# Fitting a minibinder to an NAD(P)H-dependent oxidoreductase

This site on an NAD(P)H-dependent oxidoreductase from Ignavibacteria posed a problem of mixed chemistry. Greasy methionine and isoleucine side chains lay among arginines, a lysine and polar backbone groups, so a 63-residue binder had to cover nonpolar surface without stranding charges or hydrogen-bonding partners. Every structure and binding outcome here was predicted computationally, and none was measured.

Target sequence: MNIVVVSGSPRPQRTSHQVALEVYNRLNNMENVSVTLLDVKEADFPNLDYVYKKNPSVSDEMKKFSETIAASDGIIIVSPEYNGSFSGALKNAIDYFYGEFSKKVIGVVSVSTGKMGGIRAVMDLQKLILALGAFPLPKYLTTPEVQNLFSNGLLVDDRYGKQMEVFINEFLWLTEAVKNQKEKSLYNIAV

Starting binder: GLAPTEEQMDEIFNFMEENYDPLGEDESPDAILARELLTALEAGDDAAMLALLAEARKSKAQQ

This is the structural model for those sequences.
């Protein structure tokens, strides 16, 4: 299975990126999973002018995002909660594309320093996923009090690690089911 | 209808941010209310959310 992990923070000292790397590393250690990290900070898309398909000045980063997402079986979006929602840089990057997300399984991981772990970012991302014609994973992962979870770039909270394992297993199960159905379907669907 | 207003939803989220225990170990009345609010939110249970908000308002008024 081809999985994409999106790191959704543009900020220099982005704790949510440690969460994205932990998800990436766990998937990268699994047999039969190929994982790619897409990083909105490194991509540094300009404010949306033309969507990818109509853009007269397509960058290498835009092409990488489009091709990687289109080829994927499933996507995990990792985002901080900023001002009661997900990050603006993530929204801007997503808005370049549309058909690439169609009928993908998309799981959400939210991150905050607060007790709710970014639940409002989850709520807004679930709505966006539906608008893109994708399948939101019902199991999401919030990351409360992220400042307490990592030491020297390593996850040190066993309880959160087990919650992430459960989330990843639920995501892979649904992604495999949808992938298998696309390969065997008696009904024509656009991809 | 009986759906929470935007102001009521903001109040619910603020109450949960103040009182929710992500470790699940706090058994104080306000921590329990915050857990129950999250459960109702996840279920889309508008009536439960409004009833629990009324309980949260009572608790805050006694402080």
């Amino acid at each position: 299975m081809n999985i994409v992990v999106v790191s959704g923070s543009p900020r220099p000292q982005r704790t949510s990126h440690q969460v994205a790397l932990e998800v990436y590393n766990r998937l990268n250690n699994m047999e039969n999973v190929s994982v790619t990290l897409l990083d909105v900070k490194e991509a540094d898309f300009p404010n949306l002018d033309y969507v990818y398909k109509k853009n007269p000045s397509v960058s290498d980063e835009m092409k990488k995002f489009s091709e990687t997402i289109a080829a994927s079986d499933g996507i995990i979006i990792v985002s901080p909660e900023y001002n009661g929602s997900f990050s603006g840089a993530l929204k801007n990057a997503i808005d370049y594309f549309y058909g690439e997300f169609s009928k993908k399984v998309i799981g959400v991981v939210s991150v905050s320093t607060g007790k709710m772990g970014g639940i409002r970012a989850v709520m807004d991302l679930q709505k966006l996923i539906l608008a893109l014609g994708a399948f939101p994973l019902p199991k999401y992962l919030t990351t409360p009090e992220v400042q307490n979870l990592f030491s020297n770039g390593l996850l040190v909270d066993d309880r959160y690690g087990k919650q992430m394992e459960v989330f990843i297993n639920e995501f892979l199960w649904l992604t495999e089911a949808v992938k298998n159905q696309k390969e065997k379907s008696l009904y024509n669907i656009a991809v | 209808g009986l759906a929470p207003t935007e102001e009521q939803m903001d109040e619910i989220f603020n109450f949960m941010e103040e009182n929710y225990d992500p470790l699940g170990e706090d058994e104080s009345p306000d921590a329990i209310l915050a857990r129950e609010l999250l459960t109702a939110l996840e279920a889309g249970d508008d009536a439960a959310m409004l009833a629990l908000l009324a309980e949260a308002r009572k608790s805050k008024a006694q402080q």

Each mutant was compared with the parent sequence, meaning the best design up to that point. All edits were in the binder.

## Pro22→Tyr

Pro22, in the loop after the binder's first helix, rested against target Lys115 and Pro144. Predicted binding was greatly reduced with tyrosine. No reliable complex emerged, so the cause was unclear, although proline may have helped shape this version of the loop.

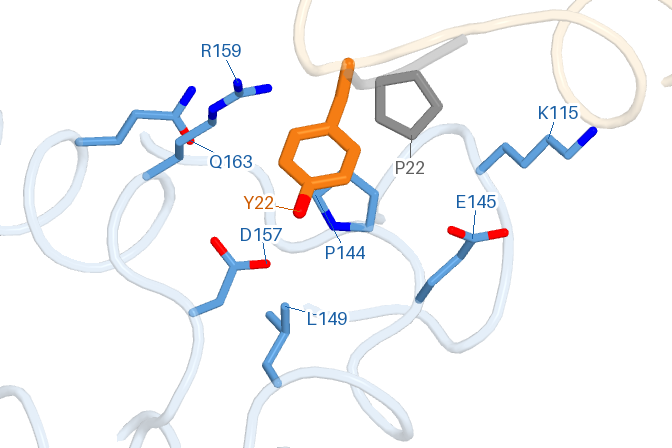
Pro22→Tyr near target Lys115 and Pro144, with the old side chain gray, the new one orange and target residues blue. Dashes in these pictures mark polar contacts in a single prediction; some don't hold up in repeat predictions, and the text doesn't count them.

## Leu23→Tyr

The neighboring Leu23 lay against target Arg159 and hydrogen-bonded to it through its own backbone. Tyrosine was expected to enhance affinity, and this mutant became the parent sequence. The ring contacted both Arg159 and Gln163, while binder Leu38 gained contact with target Ile119. A flat aromatic face probably covered these long polar side chains better than leucine had.

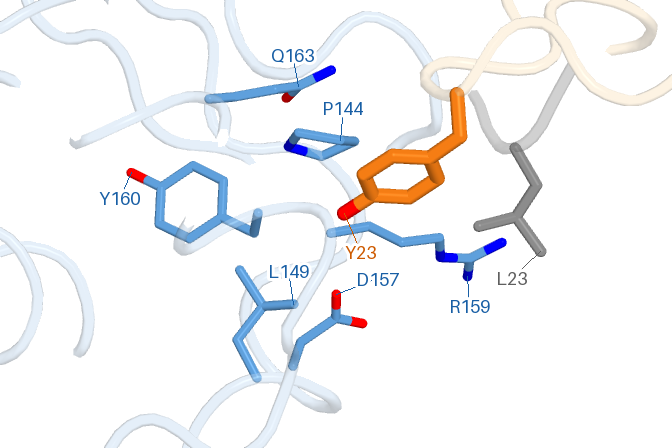
Leu23→Tyr beside target Arg159, Tyr160 and Gln163.

## Asn19→Gln/Tyr20→Asp/Tyr23→Gly

Asn19 only grazed target Lys115, Tyr20 leaned on Met116, and Tyr23 covered Arg159 and Gln163. The calculation strongly disfavored the combination and gave no dependable pose. Removing two rings plausibly stripped away much of the loop's contact surface, though no single edit could be blamed.

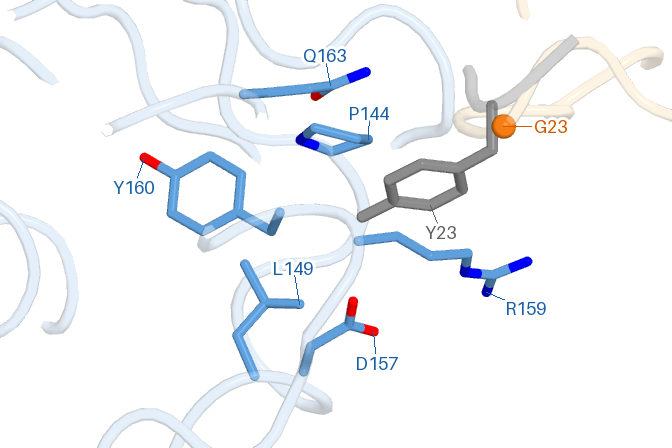
Tyr23→Gly overlaid on the parent's pose, near target Arg159 and Gln163.

## Gln8→Glu/Pro22→Arg

Gln8, in the first helix, had no lasting target contact. Pro22 now touched target Pro144 and made a backbone hydrogen bond to Gln163. The pair was expected to hurt badly. Arg22 kept the Pro144 contact without the hydrogen bond, binder Tyr23 lost Gln163, and binder Glu17 lost Gly114. Since Glu8 also made no steady contact, a disturbed loop seemed the likelier cause.

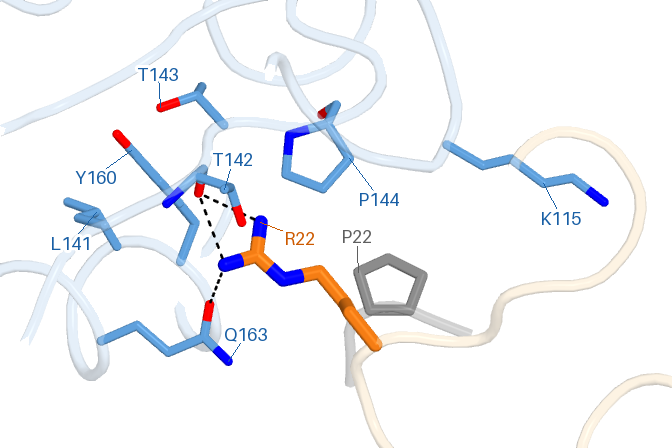
Pro22→Arg near target Lys115, Pro144 and Gln163.

## Leu38→Lys

Leu38, in the second helix, nestled against target Met116 and Ile119. Lysine was expected to reduce affinity sharply. The binder could not be placed with confidence, consistent with the cost of burying a charge against two hydrophobic side chains.

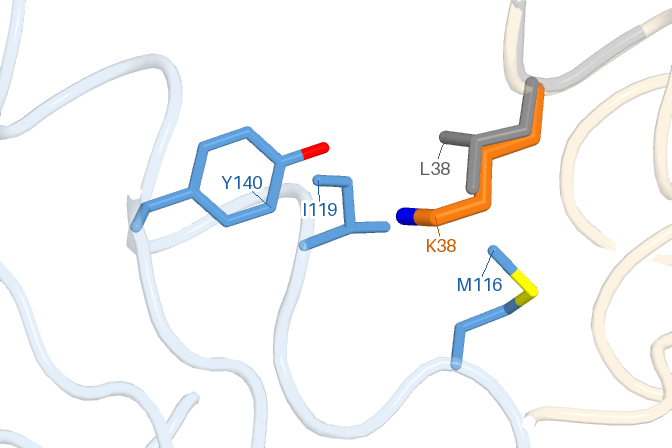
Leu38→Lys overlaid on the parent's pose, beside target Met116 and Ile119.

## Tyr23→Ser/Ala54→Val

Tyr23 spanned target Arg159 and Gln163, whereas Ala54, in the third helix, had no steady partner. Predicted binding was reduced. Ser23 made only a backbone hydrogen bond to Arg159, and Val54 engaged nothing consistently. Binder Leu38 lost Ile119, although Glu17 and Pro22 gained contacts with the target's Met116 backbone and Lys115, respectively. Those gains apparently could not replace the ring.

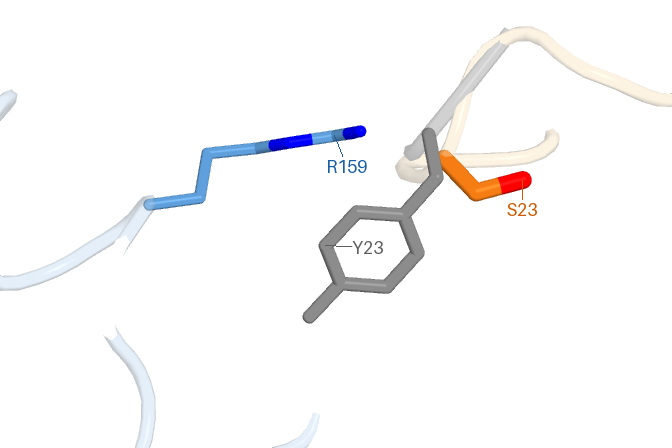
Tyr23→Ser near target Arg159, with the parent binder overlaid on the mutant's pose.

## Tyr20→Phe/Pro22→Tyr/Leu41→Phe

Tyr20 touched target Met116, Pro22 met Pro144 and Gln163, and Leu41 reached Met123 from the second helix. Together the edits were expected to help, and all three entered the parent sequence.

Phe20 contacted Lys115 as well as Met116, and Phe41 spread across Ile119, Arg120 and Met123. Tyr22 lay against Thr142 and Pro144 and hydrogen-bonded to the Thr142 backbone, while binder Tyr23 gained a bond to the target's Tyr160 backbone. Broader nonpolar coverage and these polar anchors probably contributed, but the credit could not be divided. Pro22→Tyr had been disfavored alone in the starting binder, so its effect seemed to depend on the surrounding residues.

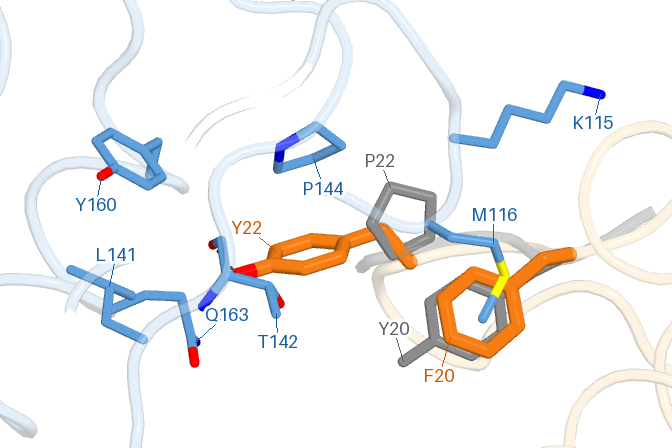
Pro22→Tyr and Tyr20→Phe near target Lys115, Met116, Thr142 and Pro144.

## Tyr22→Asp

Tyr22 covered target Thr142 and Pro144 and bonded to the former's backbone. Aspartate was heavily disfavored by the calculation, and no credible pose remained. A short carboxylate presumably could neither supply the ring's surface nor donate a hydrogen bond.

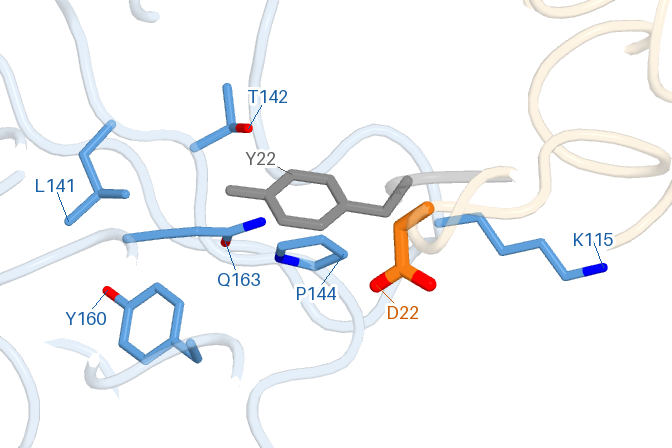
Tyr22→Asp beside target Thr142 and Pro144.

## Glu17→Lys/Leu38→Tyr/Glu42→Gln

Glu17, in the first helix, touched target Gly114 and Met116 and hydrogen-bonded to the Lys115 backbone. Leu38 met Met116 and Ile119, while Glu42 contacted Met123 and hydrogen-bonded to Tyr140. Predicted binding fell steeply, leaving the arrangement uncertain. Lysine could not accept a backbone hydrogen bond as glutamate could, and tyrosine may have crowded position 38, but neither edit was tested alone.

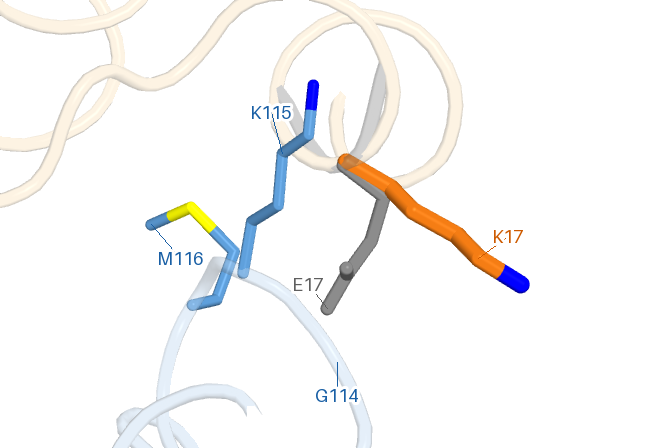
Glu17→Lys overlaid on the parent's pose, near target Gly114, Lys115 and Met116.

## Phe13→Tyr/Met16→Leu

On the first helix, Phe13 lay against target Arg120 and Met16 against Met116. These conservative edits were expected to hurt severely. With no trustworthy complex, the reason stayed open, though an added hydroxyl or a branched side chain might have spoiled a close fit.

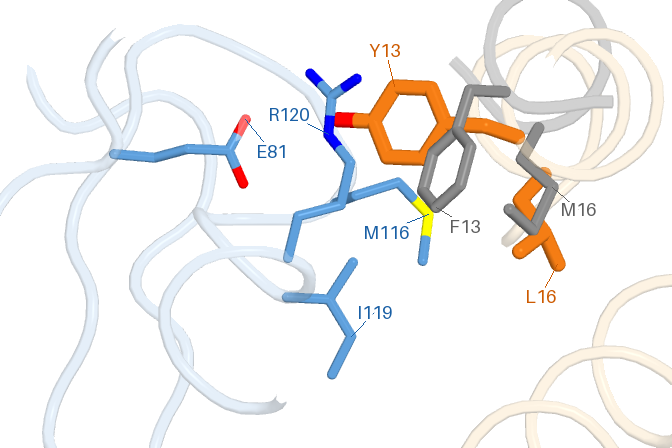
Phe13→Tyr and Met16→Leu near target Met116, Ile119 and Arg120.

## Glu18→Gln

Glu18, late in the first helix, hydrogen-bonded to target Lys115 through its backbone. Predicted binding was essentially unchanged, and the parent sequence was kept. Gln18 made the same bond, suggesting that the side chain's charge mattered little.

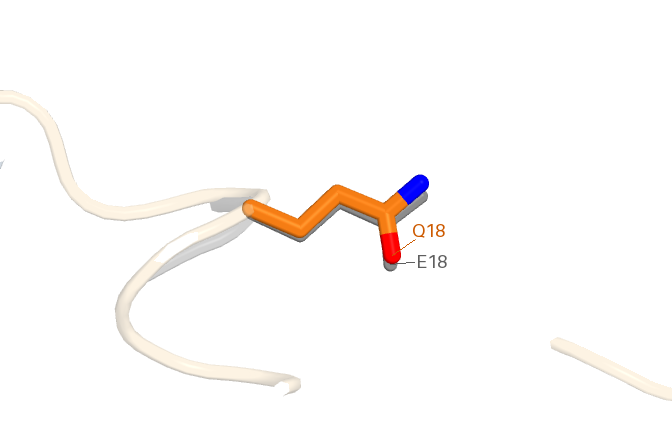
Glu18→Gln, with no target residue close enough to be drawn.

## Tyr22→Glu

Tyr22 joined the binder's loop to target Thr142 and Pro144. Glutamate was expected to reduce affinity greatly. As with aspartate, no convincing pose appeared, so a longer acid evidently could not stand in for the ring and its hydroxyl.

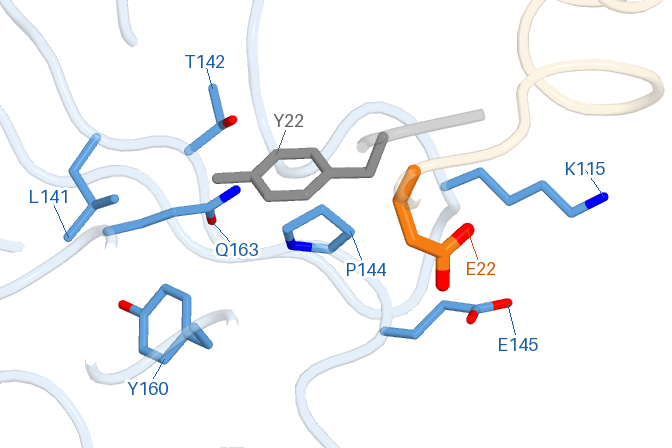
Tyr22→Glu near target Thr142, Pro144 and Glu145.

## Tyr23→His

Tyr23 rested on target Arg159 and hydrogen-bonded to the Tyr160 backbone. The calculation strongly disfavored histidine and left the binder's placement unresolved. The smaller ring was probably too short to make both contacts.

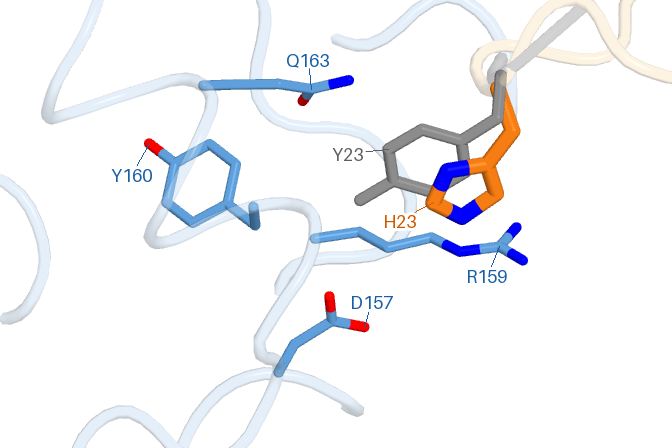
Tyr23→His beside target Arg159 and Tyr160.

## Tyr23→Leu

This edit restored the starting residue where tyrosine had engaged target Arg159 and Tyr160. Predicted binding was much reduced. Leu23 still touched Arg159 but lacked the hydrogen bond, and binder Tyr22 lost Thr142 altogether while gaining Glu145. Tyr23 thus appeared to help position its neighbor.

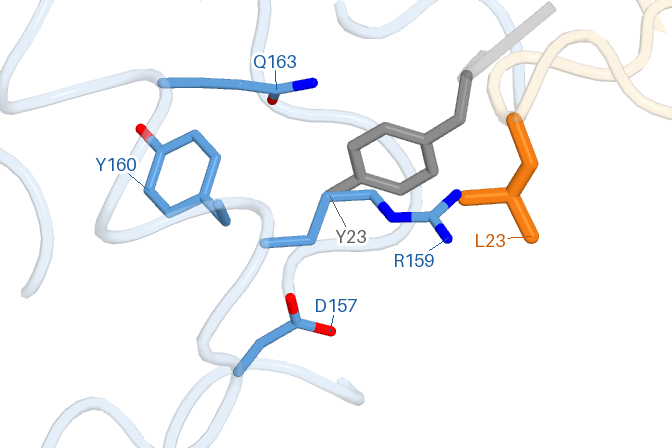
Tyr23→Leu near target Arg159, Tyr160 and Gln163.

## Phe20→Gln/Tyr22→Val/Tyr23→Phe

Phe20 covered target Lys115 and Met116, while the two tyrosines bonded to the backbones of Thr142 and Tyr160. The set was expected to hurt considerably, and it yielded no reliable complex. Two rings and both hydroxyls disappeared at once, so the value of the Tyr23 hydroxyl alone remained unknown.

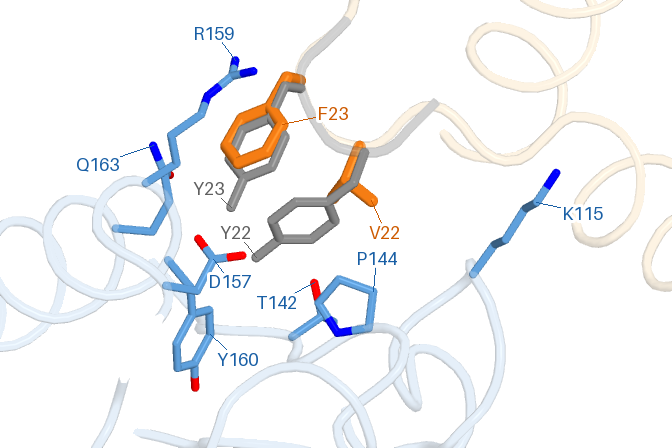
Tyr22→Val and Tyr23→Phe overlaid on the parent's pose, near target Thr142, Pro144, Arg159 and Tyr160.

## Glu42→Gly

Glu42, in the second helix, touched target Met123 and Tyr140 and hydrogen-bonded to the latter. Glycine brought a large drop in predicted binding. It merely brushed Met123, and binder Glu17 traded its Met116 contact for Lys115. A new hydrogen bond from binder Tyr22 to Thr142 apparently did not offset the missing side chain, and glycine may also have loosened the helix.

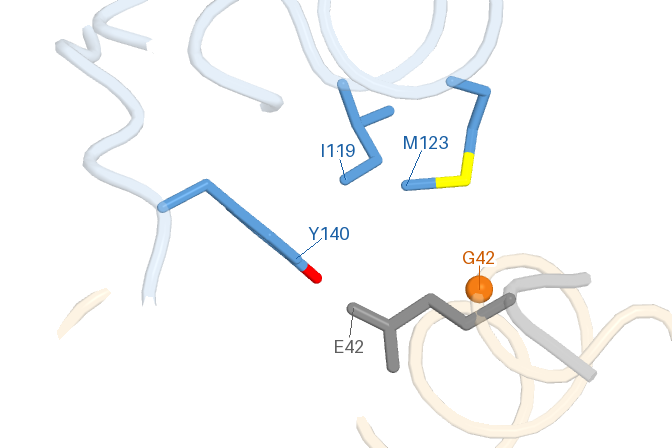
Glu42→Gly beside target Met123 and Tyr140.

## Leu2→Pro/Met49→Leu

Neither Leu2, near the amino terminus, nor Met49, in the third helix, had a steady target contact. The pair was favored by the calculation and carried forward. The new residues made no lasting contact either, so the interface did not explain the gain, which may have arisen within the binder's own fold.

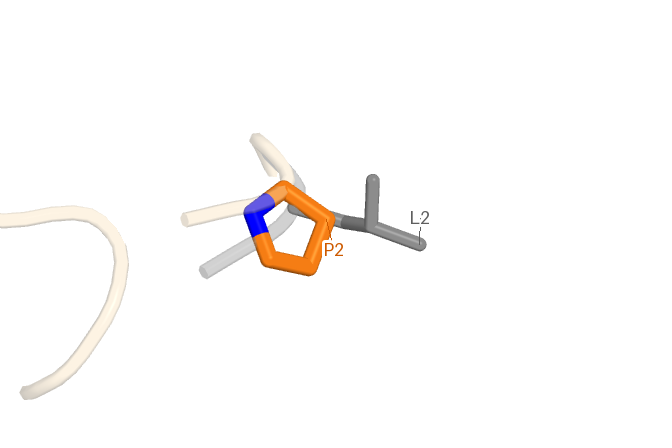
Leu2→Pro, with no target residue near enough to be shown.

## The resulting design

That last mutant was the best overall, with a confidently modelled interface and far better predicted binding than the start. It carried Leu2→Pro/Tyr20→Phe/Pro22→Tyr/Leu23→Tyr/Leu41→Phe/Met49→Leu.

Final binder: GPAPTEEQMDEIFNFMEENFDYYGEDESPDAILARELLTAFEAGDDAALLALLAEARKSKAQQ

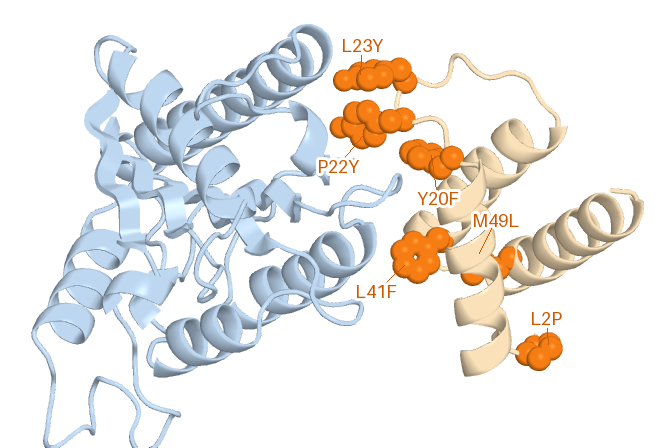
The whole final complex, with the target pale blue, the binder pale orange and side chains that differ from the start as orange spheres.

## What this target wanted

The predictions favored nonpolar coverage of target Met116, Ile119, Arg120 and Met123, supplied by binder Phe13, Met16, Phe20, Leu38 and Phe41. Beside that patch they favored two loop tyrosines, each pairing ring contact with a hydrogen bond to target backbone: Tyr22 at Thr142 and Pro144, and Tyr23 at Arg159, Tyr160 and Gln163. Tyr22 was favored only in the company of Phe20, Tyr23 and Phe41.

Binder acids completed the modelled interface, with Glu17 bonding to the Lys115 backbone, Glu42 to Tyr140, and the untested Glu25 forming a salt bridge with Arg159. Position 18 worked through its backbone and tolerated glutamine.

The calculations argued against charge at positions 22 and 38, smaller residues at 23, and glycine at 42. Even conservative changes at 13 and 16, made together, were strongly disfavored.